User: How does a small helical protein grip a site where greasy side chains lie among polar and charged ones, spread over helices, strands and loops? The target is a type III secretion protein from Vibrio cholerae, possibly just one domain of it, and the design is a 65-residue minibinder.

Target: MKFILNFFLCLLITACANEKTTVIGEFDSRDIANKVLVLLSNYDIEAALTRQKDSYIVSVNEANELNARIILTKYNFYFVDDSLNELLESKFSSLSKLETVKSNLLLSKDIHNKLSALPNVMKVSVIVNGEKNKRVAVMVMSIDELSIENKKNINDFLIGIMSETDTVTVKYFVHRGVNDLLAEKVPFSTP

Starting binder: PDYSYDEIWDAVQNRDAKKLAKIFKDIFGLDLTEEDIEAALKLSKGNLDILIFLAFQIFDFKQQQ

Folding the sequences together gives this model.
């Protein structure tokens, strides 16, 4: 009896050791990485967060890799820094206003990181364009409808970092997580 | 008009230039043609942030005319 129990315990340990995980994202901010965990959890995907140097590594079970990558792509977690920089260097490298475009990209990244750190904010898209009369466009995606106070605080922050001649446009969107997926996949059992 | 994020993202994946032109006018006040959106879609390769960036560049260029 004791020998059989020890054998089962050994089998359980071996089964756990065979479970494979894969890295789906690397982030500079713990707050952003935590929001990725929350987003994936809303899709019933468990993820692990590991710190390496100045980076935060998000990994999932290999069986969930494709779905996790699709979700992160849909909410723009992969693109903001690398693809925009690549486009600027390849398509706009000869622009006489290249320093202004790079400065605006740095400002958009700063706004993105600050807004993305807010509770209930899942992802932001920030575009800054212009020189003296800048246009700032912000799309804020949240887990739930943001309160009027939270929207006012975001608006006040954006106004506070812009000049009087700048234009700010902010649009708010609600994340449609697991409930949306269930509604689309169960039409034959509900009205 | 209210648009869900899924609706906007799906329009980009489907390369629906007519719908995207309406969406960008309603959300950002960008008066762009379907041809402008088609060009931006081609360069953005399905990425929403690049598409929005290009839409603003095209709009800004037109305002300078």

Model: It has to cover nonpolar surface without stranding polar groups away from water. All structures and binding outcomes here come from computation, not experiment. Each mutant carries a substitution in the binder and is compared with the incumbent, the best design so far. That is initially the starting sequence, which the model cannot place on the target with confidence.

User: Should L48M, in binder helix 4, be avoided? L48 has no assignable contacts.

Model: Not necessarily; predicted binding is about the same. Methionine is a more flexible hydrophobic residue of similar size, and the placement remains uncertain. The incumbent stays.

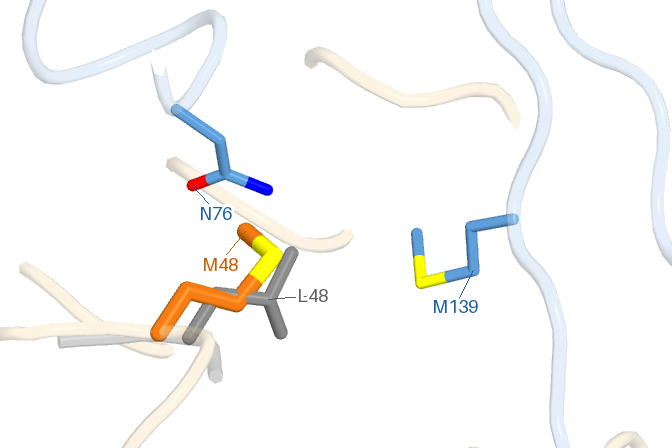
Binder substitution L48M, with the old side chain in gray, the new one in orange and target N76 and M139 in blue. The close-ups each come from a single predicted structure, whose polar contacts are dashed; the discussion ignores those that don't recur across predictions.

User: Is it true that I52K, in the same helix and also without known partners, would leave predicted binding unaffected?

Model: No, it would drop, so I52 stays. A charge may be unwelcome in place of a hydrophobic side chain, but there is no reliable complex to check that against.

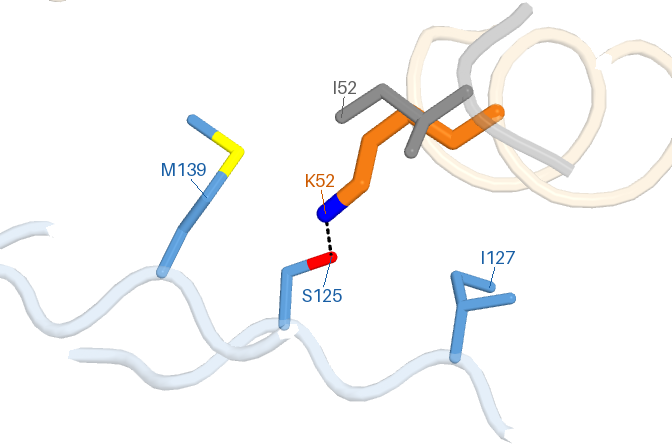
I52K with target S125, I127 and M139.

User: Summarise the consequence of D6S in helix 1, where the aspartate's partners are unknown.

Model: Reduced predicted binding, and D6 is kept. Serine removes a negative charge, though with both designs unplaced, no lost interaction can be identified.

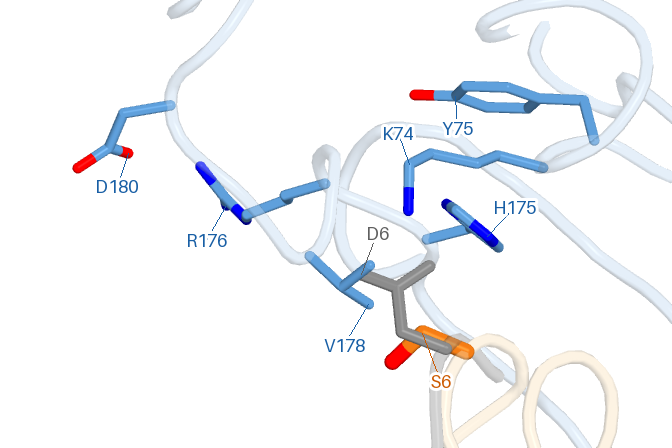
D6S with target residues including K74, Y75 and H175.

User: Imagine a version differing from the incumbent only by I27V, in helix 2, again without established contacts. How would its predicted affinity compare?

Model: It would be roughly unchanged. Valine is one carbon smaller, the docking is still unresolved, and the substitution is not adopted.

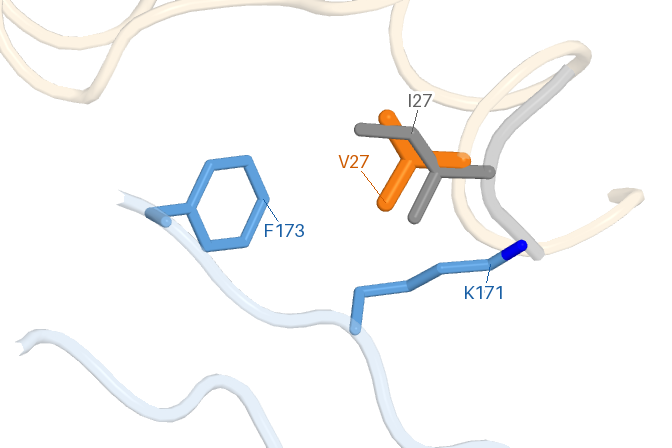
I27V with target K171 and F173.

User: So if I introduce Y5F in helix 1, where the tyrosine has no defined partner, does predicted binding go down?

Model: No, it holds steady, and Y5 remains. Phenylalanine lacks only the hydroxyl, but a tie between two uncertain complexes says little about that group.

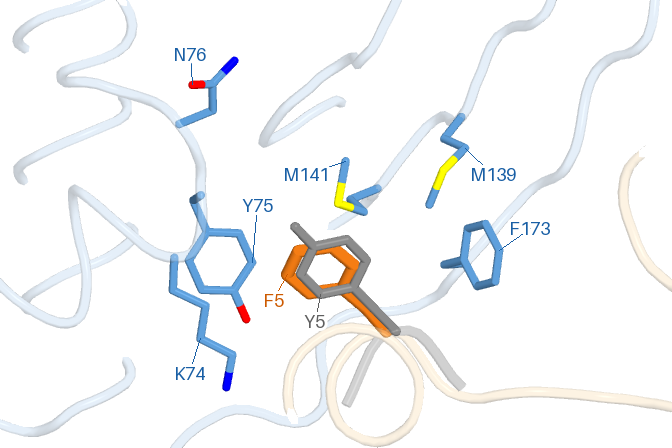
Y5F with target residues including K74, Y75 and F173.

User: Should F28V in helix 2 be avoided? What F28 touches is also unsettled.

Model: Yes, predicted binding drops, so F28 stays. Losing the ring could cost packing within the binder or against the target, and the ambiguous placement cannot tell us which.

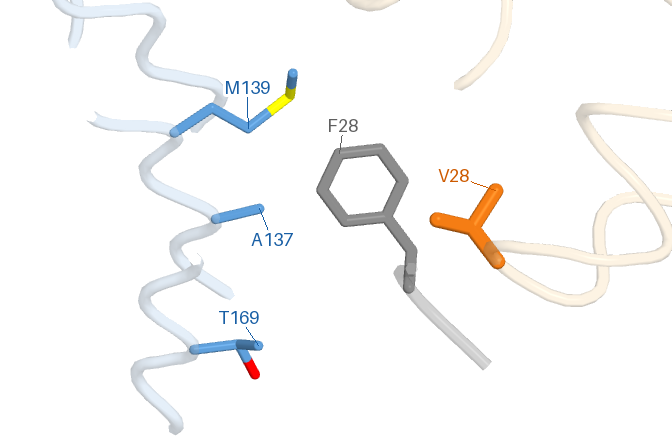
F28V with target A137, M139 and T169.

User: Is it true that D49Y, replacing a helix 4 aspartate with no assigned contacts, would leave predicted binding unaffected?

Model: No, it would rise sharply, and this mutant becomes the incumbent. The binder now takes a definite position. Y49 lies against target N76, F79 and the strand residues S125, V126 and I127, and hydrogen-bonds to the V126 backbone. Tyrosine probably suits this partly polar patch because its ring covers surface while its hydroxyl pairs with the main chain.

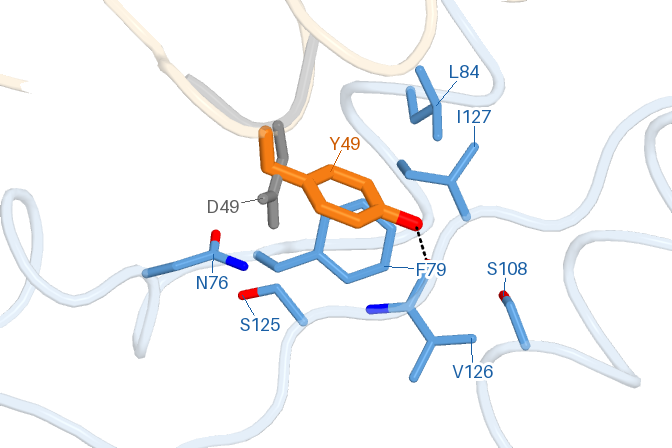
D49Y with target residues including N76, F79, S125, V126 and I127.

User: In this incumbent, binder I27 rests against target K171. Summarise the consequence of I27K.

Model: Greatly reduced predicted binding, and the model no longer settles on a complex. Isoleucine can lie along the hydrocarbon stem of K171, whereas a second lysine plausibly brings like charges together. It is discarded.

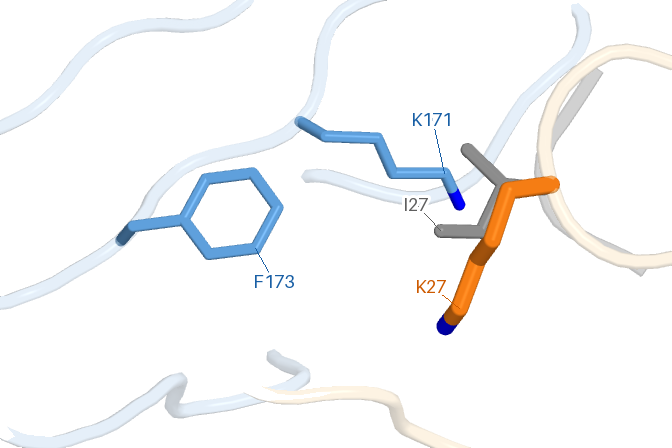
I27K with target K171 and F173.

User: Binder I8, in helix 1, touches target F173. Imagine a version differing only by I8A. How would its predicted affinity compare?

Model: It would be much lower, again with no dependable placement. Alanine is probably too short to cover the aromatic ring, and it may weaken the binder's own core too. I8 stays.

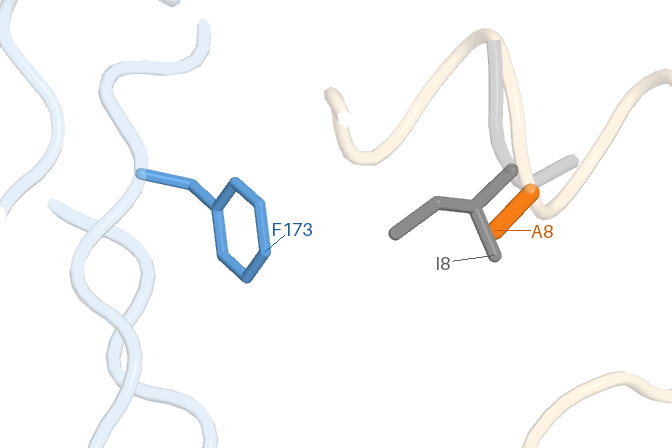
I8A with target F173.

User: So if I introduce I27L at the position touching target K171, does predicted binding go down?

Model: No, it goes up, and the incumbent now carries D49Y+I27L. Leucine touches the same K171, so the contacts do not explain the gain. Its different branching may fit better, or its greater preference for helices may help.

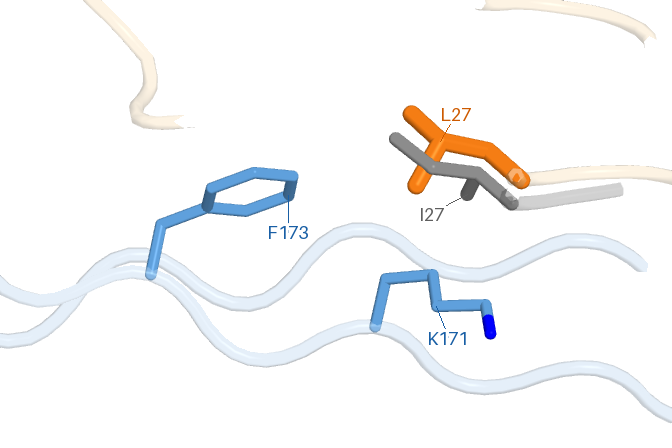
I27L with target K171 and F173.

User: Should F61E be avoided? F61, in helix 4, makes no consistent contact with the target.

Model: No, it boosts predicted binding, making D49Y+I27L+F61E the incumbent. E61 has no lasting partner on the target either, so the effect appears indirect. Replacing a possibly exposed greasy ring with a water-loving side chain might help, as might the added negative charge.

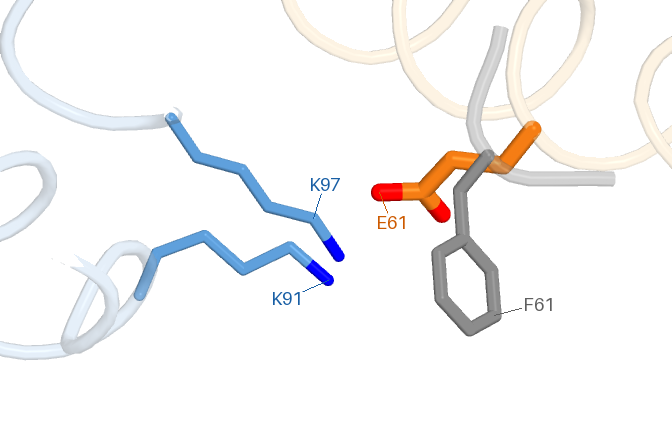
F61E with target K91 and K97.

User: Binder Y49 now touches target N76, V126 and I127, keeping its hydrogen bond to the V126 backbone. Is it true that the reversion Y49D would leave predicted binding unaffected?

Model: No, it would fall steeply, so Y49 is retained. Aspartate touches N76 and hydrogen-bonds to it and S125, but loses V126 and I127. Binder F53 picks up I127, while binder I52 and Q57 lose target M139 and F92, respectively. Short polar contacts apparently cannot replace the ring and its backbone bond.

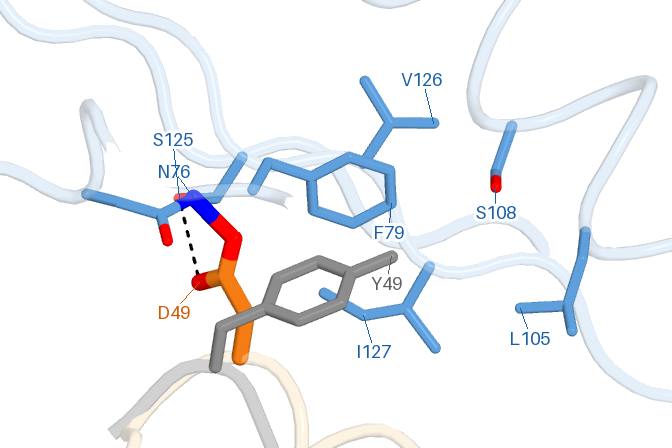
Y49D with target residues including N76, S125, V126 and I127.

User: Summarise the consequence of Y49L, replacing that same tyrosine and its contacts with N76, V126 and I127.

Model: Much weaker predicted binding, and the incumbent stands. Leucine meets target N76, F79, S125 and I127 but cannot make the V126 hydrogen bond. Binder F53 trades target L105 for I127, and binder D60 gains a hydrogen bond to target N129. Together with the aspartate result, this suggests the position needs tyrosine's combination of reach, ring and hydroxyl.

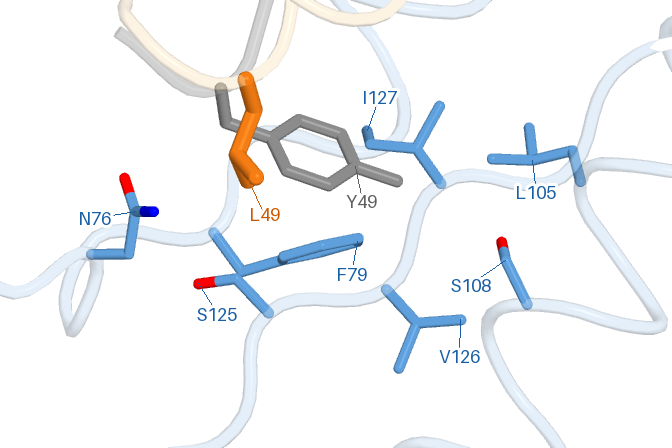
Y49L with target residues including N76, F79, S125 and I127.

User: Binder W9, in helix 1, lies against target T73 and K74. Imagine a version differing only by W9Y. How would its predicted affinity compare?

Model: It would be lower, so W9 stays. Tyrosine keeps K74 but loses T73, and binder F53 slips off target L105. Tryptophan's broader ring system probably spans the two helical residues better.

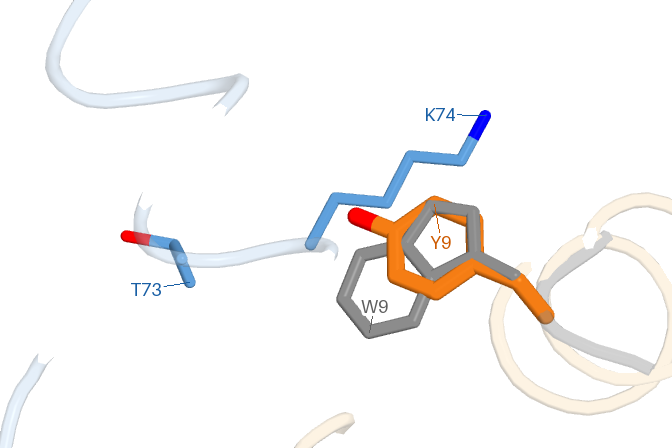
W9Y with target T73 and K74.

User: Binder Y5 now hydrogen-bonds to the backbone of target K74 and touches K74, Y75, M139, M141 and F173. So if I introduce Y5F into this incumbent, does predicted binding go down?

Model: Yes, it drops a long way, and Y5 is kept. Phenylalanine retains those neighbours but loses the hydrogen bond. Binder Y49 shifts toward K74 and Y75, bonding to the K74 backbone and giving up its V126 bond and I127 contact, while binder F28 leaves target M139. The Y5 hydroxyl seems to hold the interface in register. The same substitution was probably neutral earlier because there was no settled interface to disturb.

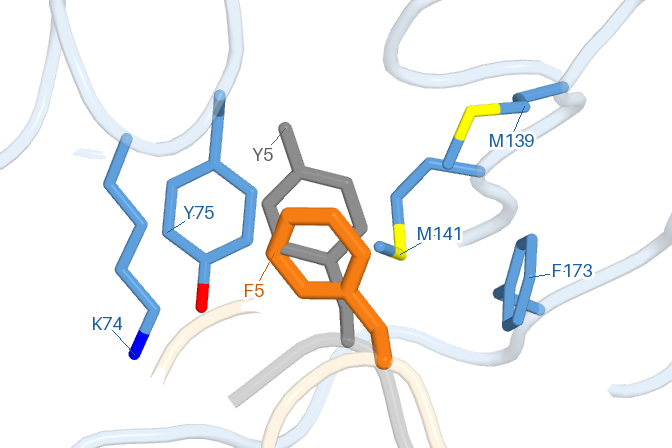
Y5F with target K74, Y75, M139, M141 and F173.

User: Should F56V be avoided? F56, in helix 4, covers target I127, N129, R135 and A137.

Model: Yes, predicted binding drops heavily, so F56 remains. Valine keeps the other partners but misses A137. Binder F28 gains target T169 and K171, and binder F53 moves from L105 to I127. A broad ring likely fills the space over these strands, and the smaller side chain lets the interface shift.

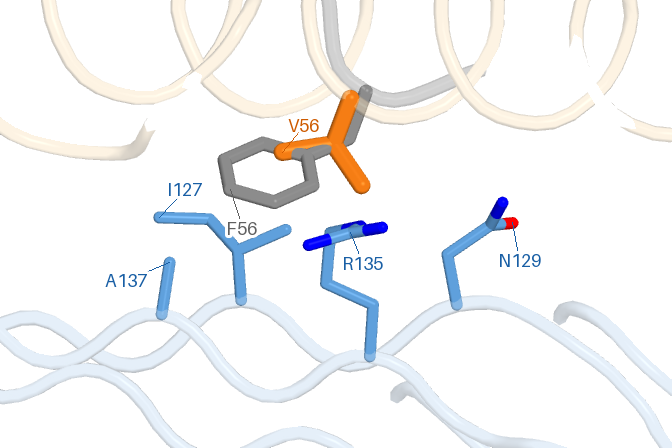
F56V with target I127, N129, R135 and A137.

User: Binder F53, also in helix 4, touches target L88, V101 and L105. Is it true that F53M would leave predicted binding unaffected?

Model: No, it would be far weaker, and the incumbent holds. Methionine leaves that helical cluster for target L84 and I127. Both side chains are nonpolar, so shape is the likely issue: a rigid ring may bridge the cluster where a slender, flexible chain does not.

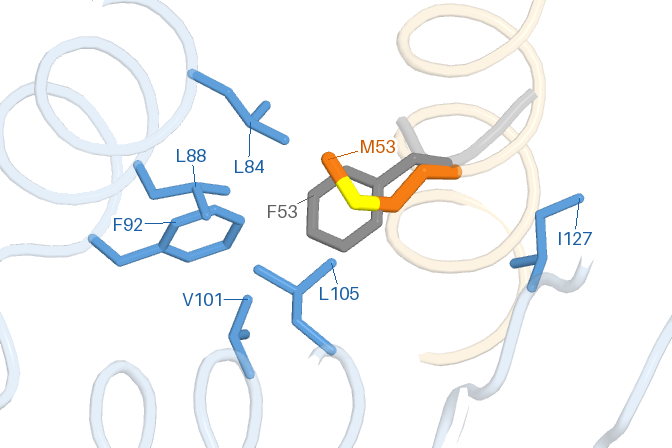
F53M with target L84, L88, F92, V101, L105 and I127.

User: Binder D6 now forms a salt bridge with target K74. Summarise the consequence of D6I.

Model: Strongly reduced predicted binding, so D6 stays. Isoleucine touches target H175 instead, the salt bridge disappears, and binder Y49 loses target N76. Serine also fared worse here, albeit in an unplaced design, so the negative charge probably matters.

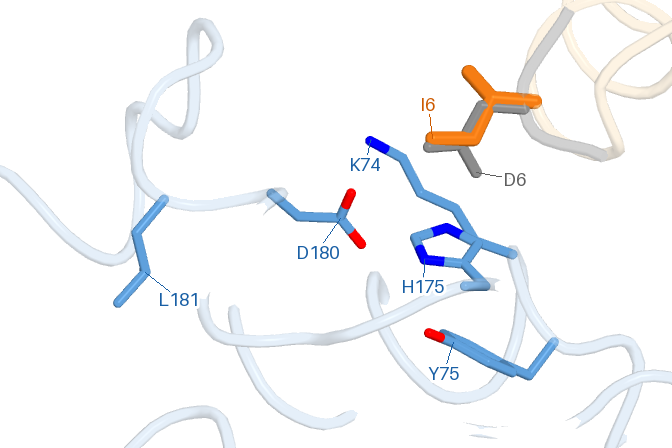
D6I with target residues including K74, Y75 and H175.

User: Which design is best overall?

Model: The one carrying I27L+D49Y+F61E. It is predicted to bind far better than the start, with a confidently modelled interface.

Final binder: PDYSYDEIWDAVQNRDAKKLAKIFKDLFGLDLTEEDIEAALKLSKGNLYILIFLAFQIFDEKQQQ

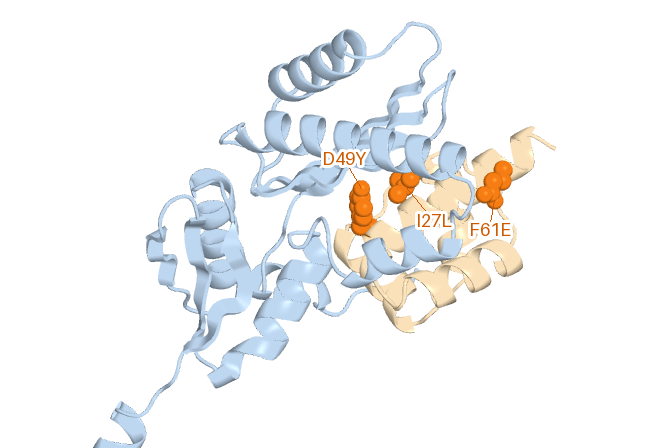
The final complex, with the target in pale blue, the binder in pale orange and side chains that differ from the start as orange spheres.

User: What does this target want from a binder?

Model: The predictions favor aromatic anchors on binder helices 1 and 4. Tyrosines at 5 and 49 combine ring packing with hydrogen bonds to the target backbone at K74 and V126. Phenylalanine at 53 suits the target's L88, V101 and L105 cluster, phenylalanine at 56 covers the strands around I127 and A137, and tryptophan at 9 spans T73 and K74.

Around these, the models prefer binder D6 paired with target K74, I8 against F173 and L27 along K171. Binder F28 and I52 both meet target M139, though their substitutions were judged only in unplaced designs. At 61, outside the steady contacts, glutamate is favored over phenylalanine.

The predictions argue against replacing either tyrosine with a side chain lacking its hydroxyl, shrinking the hydrophobic anchors, placing lysine beside target K171, or removing the acidic partner of target K74.